Interviewer: We start with a nanobody against a cupin domain-containing protein.

The target is MFCKSNSKKYKDLLPGIGMKAVVYGEKTLMTEFLLKCGSVLPPHEHIHEQTGYLVSGKILLTFEGETYEVNPGDSWNIPGGVIHSAEALEDSVAIEVFTPRREEYLE

The starting nanobody is QVQLQESGGGLVQPGGSLRLSCAASGDISNARYVGWYRQAPGHQRELVAVKWSDGSTYYTESVKGRFTISRDNARKMVYLQMNSLKPEDTAVYYCNAGLLYRSGDRPKLEDYWGQGTQVTVSS

Folding the sequences together gives this model.
Amino acid sequence: MFCKSNSKKYKDLLPGIGMKAVVYGEKTLMTEFLLKCGSVLPPHEHIHEQTGYLVSGKILLTFEGETYEVNPGDSWNIPGGVIHSAEALEDSVAIEVFTPRREEYLE
Amino acid sequence: QVQLQESGGGLVQPGGSLRLSCAASGDISNARYVGWYRQAPGHQRELVAVKWSDGSTYYTESVKGRFTISRDNARKMVYLQMNSLKPEDTAVYYCNAGLLYRSGDRPKLEDYWGQGTQVTVSS
């Protein structure tokens, strides 16, 4: 599967947080998140392991008892079942890859 | 540190109402968010409702229009009004508050959780 950068629209997930399912296969899903400055993703967990990369902006990412100040170019891996939360300190763009696919994001 | 304690759970018939309360041991008026989560047996804890510091709210789709989150800063309370209850709402309900602390150069977001209160909806 191939996806042009402007071929899909963001879905609003939470106040100030949009998500776009960019590309996916049988096992993995790549998403792009837009986080408006001041938006907060409250604590949550899911079975899906996620690997992330910050494209632009700045976020606080909290998991496993630590809060990380994430700058562009930084990456993270959060194992499945691990509670995590985030706050955007600036308007931010993040890429997140999930395995298995988050089926609720494909609609 | 803040301690949260839920109350107001119980057994209720389908279509009934309950109001859950969450008492905080300290000031949570500056929390970045407050929320309610629930966990049914064999399921992961899921987000039910959140209220952010700017007053915006979120509700999971299955409770939208039936549940209302609110807070009373003077009493250090967070509430969940649950109307038109269904058997699928049966779960342990947890209160949550997220507070940002600064220790030197490092920010730390602390999430506080209550112990949970059981809500059972059955005919």

How does it sit?

Designer: Structures and outcomes here are computed, not measured, with each swap's effect inferred from a predicted complex. Numbering is sequential along each chain, not an antibody scheme.

The nanobody's Y33, Y37, V50, W52, S56, Y58, D111 and W113 cover a largely nonpolar target patch: L14, P15, V40, P42 and P43. In CDR3, L100 and P107 rest on target L60, while K108 and L109 hydrogen-bond to target G65 and T67. CDR1's R32 forms a salt bridge with target E87.

Interviewer: What does R32H+K108H do to the nanobody?

Designer: It ranks worse. No reliable pose emerges, so the new contacts are unknown. Histidine is shorter and mostly uncharged, probably a poor substitute in R32's salt bridge or K108's bond to the target's G65 backbone.

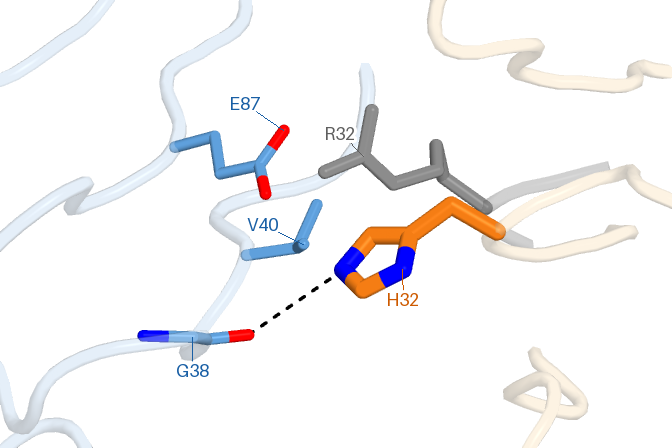
R32H near target G38, V40 and E87, with the old side chain gray, the new one orange and target residues blue. Dashes in these pictures mark polar contacts in a single prediction; the description keeps to bonds found in a majority of the models.

Interviewer: And R32I alone?

Designer: Predicted affinity decreases, again without a dependable pose. Isoleucine cannot pair with target E87, which suggests that the positive charge helps anchor CDR1.

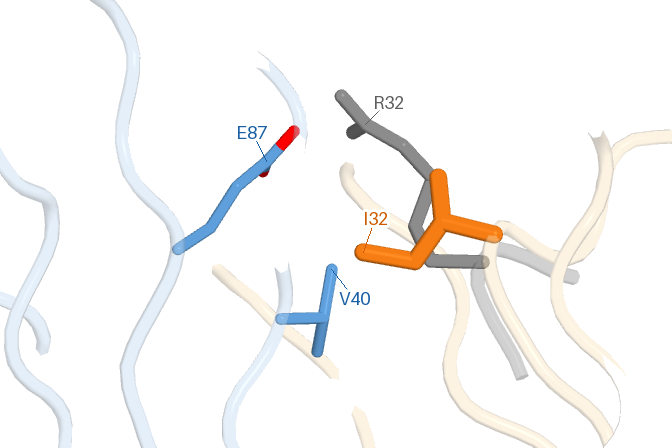
R32I beside target V40 and E87.

Interviewer: How about R32L+P107F+L109F?

Designer: That is predicted to weaken binding, and the placement is uncertain. Losing R32's charge could be enough, so we learn little about phenylalanine at the CDR3 positions that met target L60 and T67.

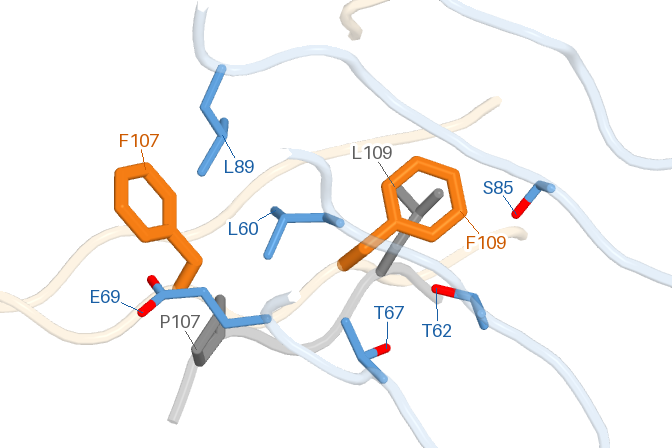
L109F and P107F with target L60, T62, T67 and E69.

Interviewer: What happens with L100R, in CDR3?

Designer: It is predicted to strengthen binding and becomes the incumbent, our best design so far. Leucine lay against target L60; arginine packs against target E87 and forms a salt bridge, so that acid appears to welcome another positive partner. R32 also gains a hydrogen bond to the target's G38 backbone.

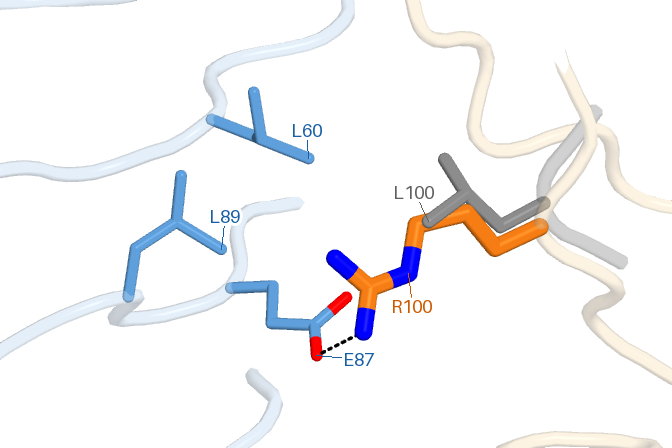
L100R among target L60, E87 and L89.

Interviewer: What about S56F+K108T?

Designer: Predicted affinity drops sharply, with no trustworthy pose. In the incumbent, CDR2's S56 touches target P15 and K108 pairs with target E66. Crowding by phenylalanine or the lost charge might be responsible, but I cannot separate them.

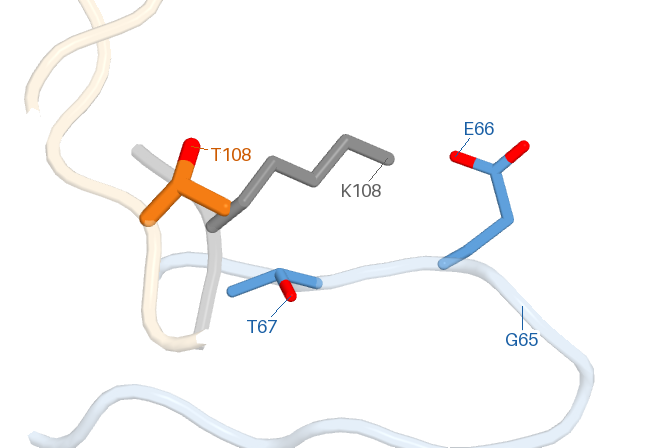
K108T near target G65, E66 and T67.

Interviewer: And Y58G, in CDR2?

Designer: This ranks worse. The tyrosine covered target L14, whereas glycine makes no lasting contact. With the surrounding residues unchanged, that nonpolar packing seems to go unreplaced.

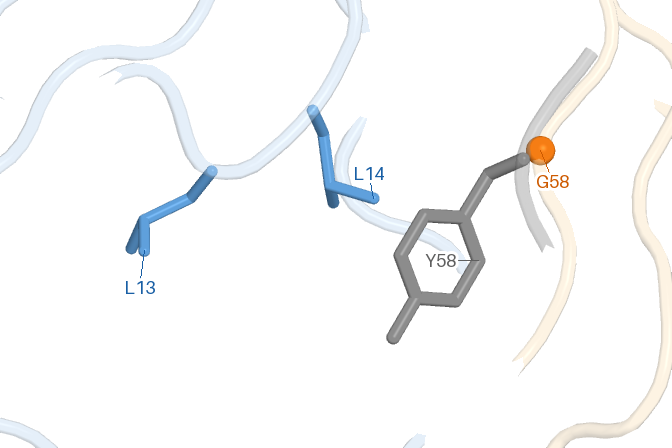
Y58G beside target L13 and L14.

Interviewer: How does L109M+D111F fare?

Designer: Predicted affinity increases greatly, making it the new incumbent. D111 met only target P43, while phenylalanine also reaches target T62 and S85. A ring plausibly suits that uncharged surface better than an acid. L109 had only grazed the target in the previous incumbent, and M109 makes a backbone hydrogen bond to target T67. The swaps share the credit.

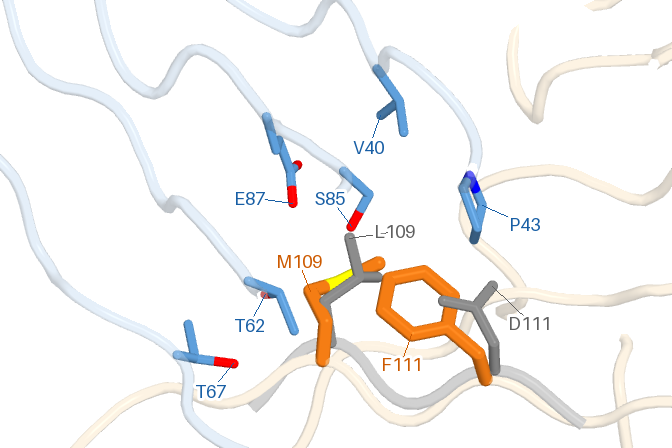
L109M and D111F with target P43, T62, T67 and S85.

Interviewer: What comes of W52V+R106Y+K108L?

Designer: It ranks far worse. CDR2's tryptophan spanned target L14, P15, V40 and P42 and hydrogen-bonded to the V40 backbone; valine keeps only P15. L108 gives up the salt bridge to target E66, and position 106 has no steady contact before or after. The uncovered nonpolar surface is a likely contributor.

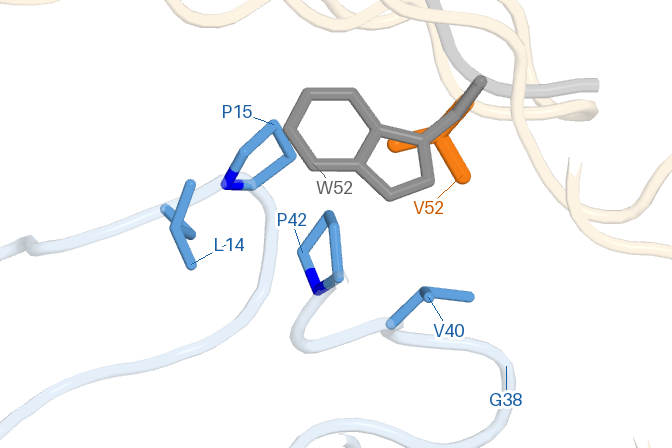
W52V with target L14, P15, V40 and P42.

Interviewer: And W52L+K108L+F111H?

Designer: The combination is predicted to be deleterious. L52 holds target P15 and V40 but covers less than tryptophan, and L108 again cannot pair with target E66. H111 hydrogen-bonds to target S85 but leaves T62. Any of these losses could matter.

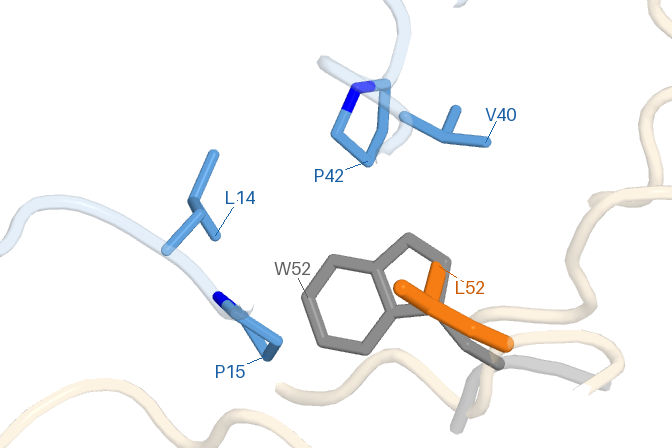
W52L with target L14, P15, V40 and P42.

Interviewer: What about W52I+Y58G+P107L?

Designer: It ranks better and takes over as incumbent. I52 retains only target P15 and V40, and G58 lets go of target L14, but framework L47 now packs against target L14 and P42. In CDR3, L107 keeps proline's contact with target L60 and adds packing and a backbone hydrogen bond to target E69. Unlike proline, leucine has a backbone NH to offer.

Interviewer: Yet Y58G alone ranks worse.

Designer: Yes, so context appears to matter. The smaller side chains may let L47 settle onto the patch, or L107 may outweigh their cost.

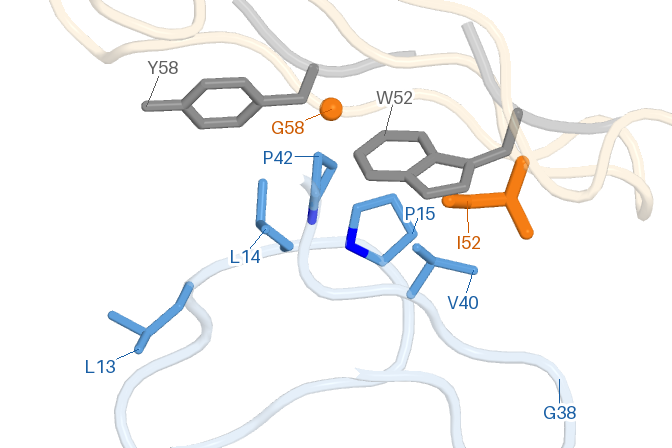
W52I and Y58G with target L14, P15, V40 and P42.

Interviewer: What does I52F+K108R do?

Designer: It is predicted to be neutral, so the incumbent stays. F52 adds contact with target P42. R108 keeps the salt bridge to target E66 and also reaches target G65 and T67. Meanwhile L47 leaves target L14, so gains and losses may cancel.

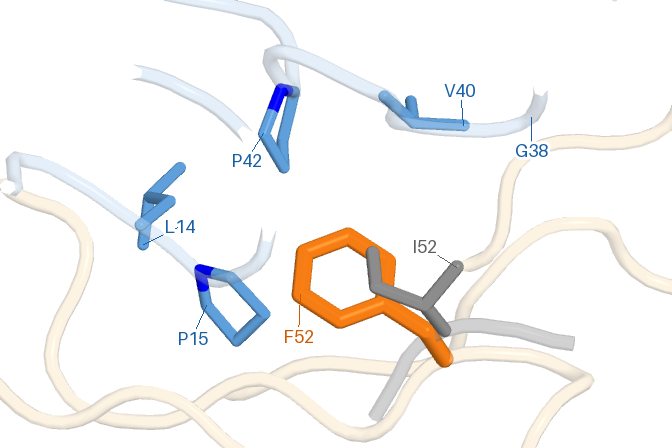
I52F with target L14, P15, V40 and P42.

Interviewer: And K108R by itself?

Designer: Predicted affinity is essentially unchanged, and the swap is not kept. Both residues pair with target E66, and arginine's added hydrogen bond to the target's G65 backbone brings no evident benefit.

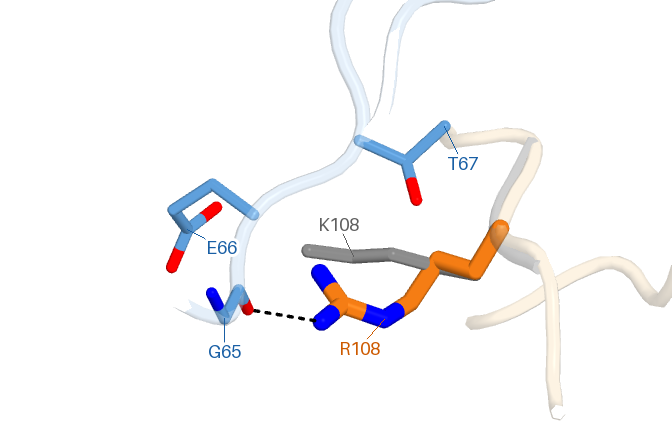
K108R beside target G65, E66 and T67.

Interviewer: How about Y33K+N96A+L107I?

Designer: That ranks far worse, and the model finds no convincing pose. CDR1's Y33 lay across target V40, P42 and P43, a surface likely to prefer a ring to a charge. CDR3's N96 only brushed target P43, while L107 held target L60 and E69. Losing the tyrosine is a plausible cause, though it is not isolated.

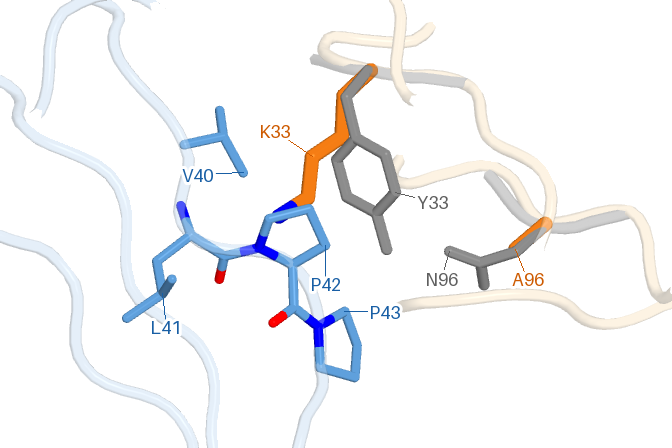
Y33K and N96A, laid onto the earlier design's pose, with target V40, P42 and P43.

Interviewer: What happens with R106K+K108Y?

Designer: It ranks about the same, leaving the incumbent in place. There, R106 and K108 both form salt bridges with target E66, and R106 bonds to the target's T67 backbone. Their replacements merely skim target E69 and T67. Pairing with E66 therefore looks dispensable, perhaps because exposed charges are already well satisfied by water.

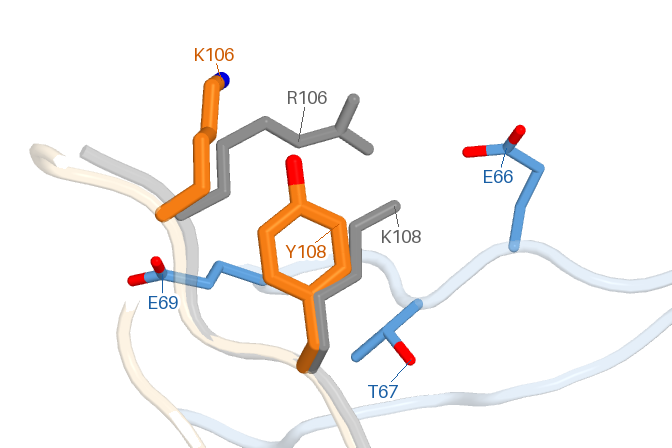
R106K and K108Y near target E66, T67 and E69.

Interviewer: And S53A+K108R+E110D?

Designer: This is predicted to be beneficial, and all three swaps pass into the incumbent. Position 53 in CDR2 and position 110 in CDR3 make no steady target contact before or after, and R108 preserves the salt bridge to target E66. M109 gains packing against target E87. Since K108R alone is neutral, an indirect effect on loop shape is possible, but the contacts do not settle it.

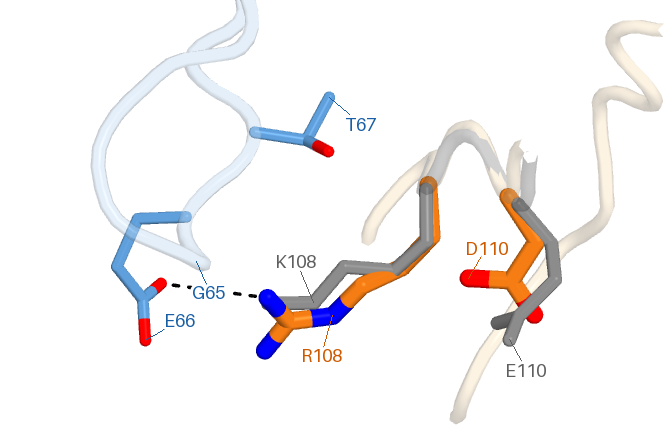
K108R and E110D with target G65, E66 and T67.

Interviewer: What about Y33D+T57M+F111H?

Designer: Predicted affinity falls. D33 keeps target V40 but loses P42 and P43, and H111 keeps target P43 but loses T62 and S85. CDR2's position 57 only grazes target P15 either way, and I52 slips off it. Smaller, more polar residues at 33 and 111 probably cover this face less well.

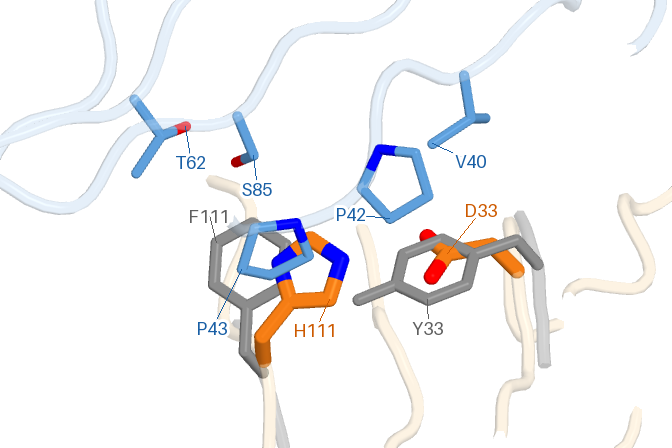
Y33D and F111H with target V40, P42, P43, T62 and S85.

Interviewer: How does I52F+R100L+M109R fare?

Designer: It is predicted to weaken binding substantially. L100 stays on target L60 but loses the salt bridge to target E87, which R109 now forms instead. F52 reaches target P42 as V50 leaves it, and L107 loses its packing on target E69. I52F was tolerated alongside K108R, so I suspect the other swaps: a charge at 109 may not substitute for one at 100.

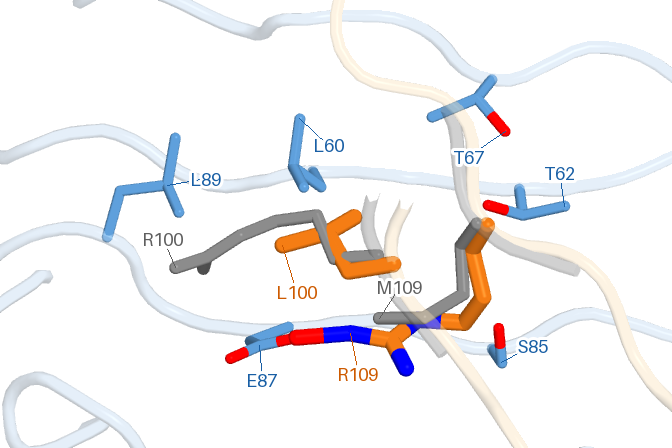
M109R and R100L with target L60, T62, T67 and E87.

Interviewer: And Y33Q+R100A+F111Y?

Designer: It ranks far worse. Q33 loses target P42 and P43, and A100 reaches neither target L60 nor E87. Y111 keeps phenylalanine's packing and adds a hydrogen bond to target S85, so the other swaps look the likelier causes.

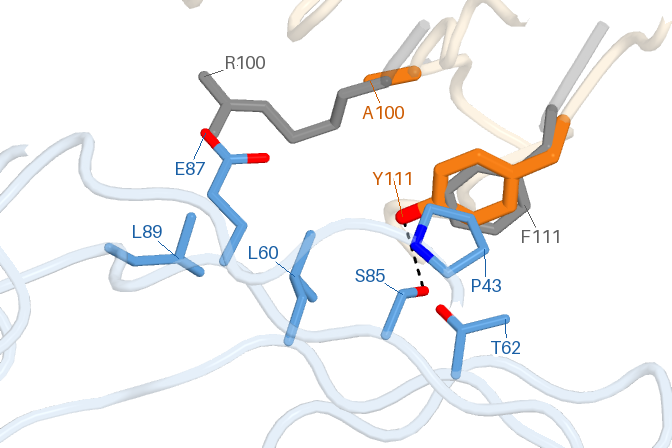
F111Y and R100A with target P43, L60, T62, S85 and E87.

Interviewer: What does T57F+N96T do?

Designer: Predicted affinity decreases steeply. Position 57 hardly meets target P15 with either residue, T96 loses asparagine's faint contact with target P43, and L47 comes off target P42. These small changes do not explain so large an effect; the swaps may disturb the nanobody's own shape.

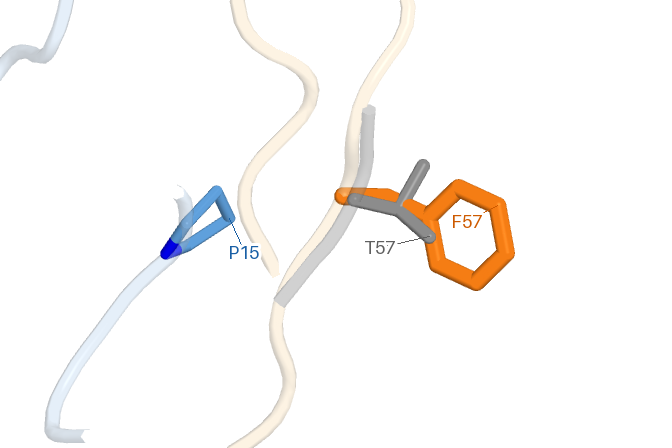
T57F beside target P15.

Interviewer: Which design comes out best overall?

Designer: The incumbent carrying W52I+S53A+Y58G+L100R+P107L+K108R+L109M+E110D+D111F. It ranks far better than the start, with a confidently predicted interface.

Its sequence is QVQLQESGGGLVQPGGSLRLSCAASGDISNARYVGWYRQAPGHQRELVAVKIADGSTGYTESVKGRFTISRDNARKMVYLQMNSLKPEDTAVYYCNAGLRYRSGDRLRMDFYWGQGTQVTVSS

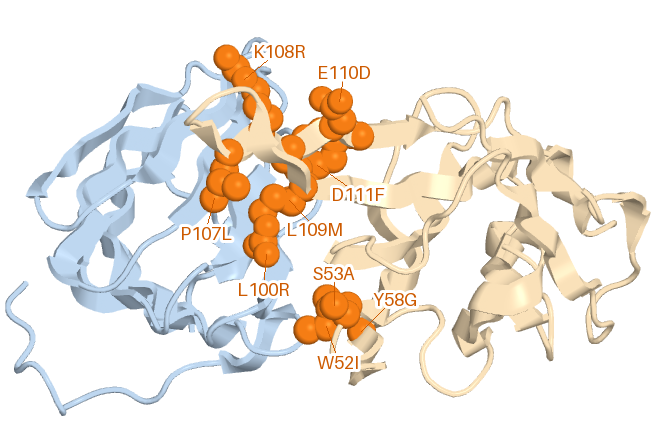
The whole final complex, with the target pale blue, the nanobody pale orange and side chains that differ from the start as orange spheres.

Interviewer: So what does this target want from a binder?

Designer: The predictions favor positive charge around target E87, supplied by R32 and R100, the positions best supported by single swaps. They also favor nonpolar cover for the target's L14, P15, V40, P42 and P43, provided by Y33, Y37, L47, V50, I52 and W113, with F111 extending from P43 to target T62 and S85. Position 52 can be aromatic or aliphatic, depending on its neighbors.

Along the target's strand at T67 and E69, they favor backbone hydrogen bonds, here involving R106, L107 and M109, with L107 also packing against target L60. Salt bridges to target E66 seem optional.

They disfavor removing either arginine at 32 or 100, and trimming Y58 on its own. Designs with charged or small polar residues at 33, histidine at 111, phenylalanine at 56 or 57, or a replacement for N96 also rank worse, although those swaps always come with others.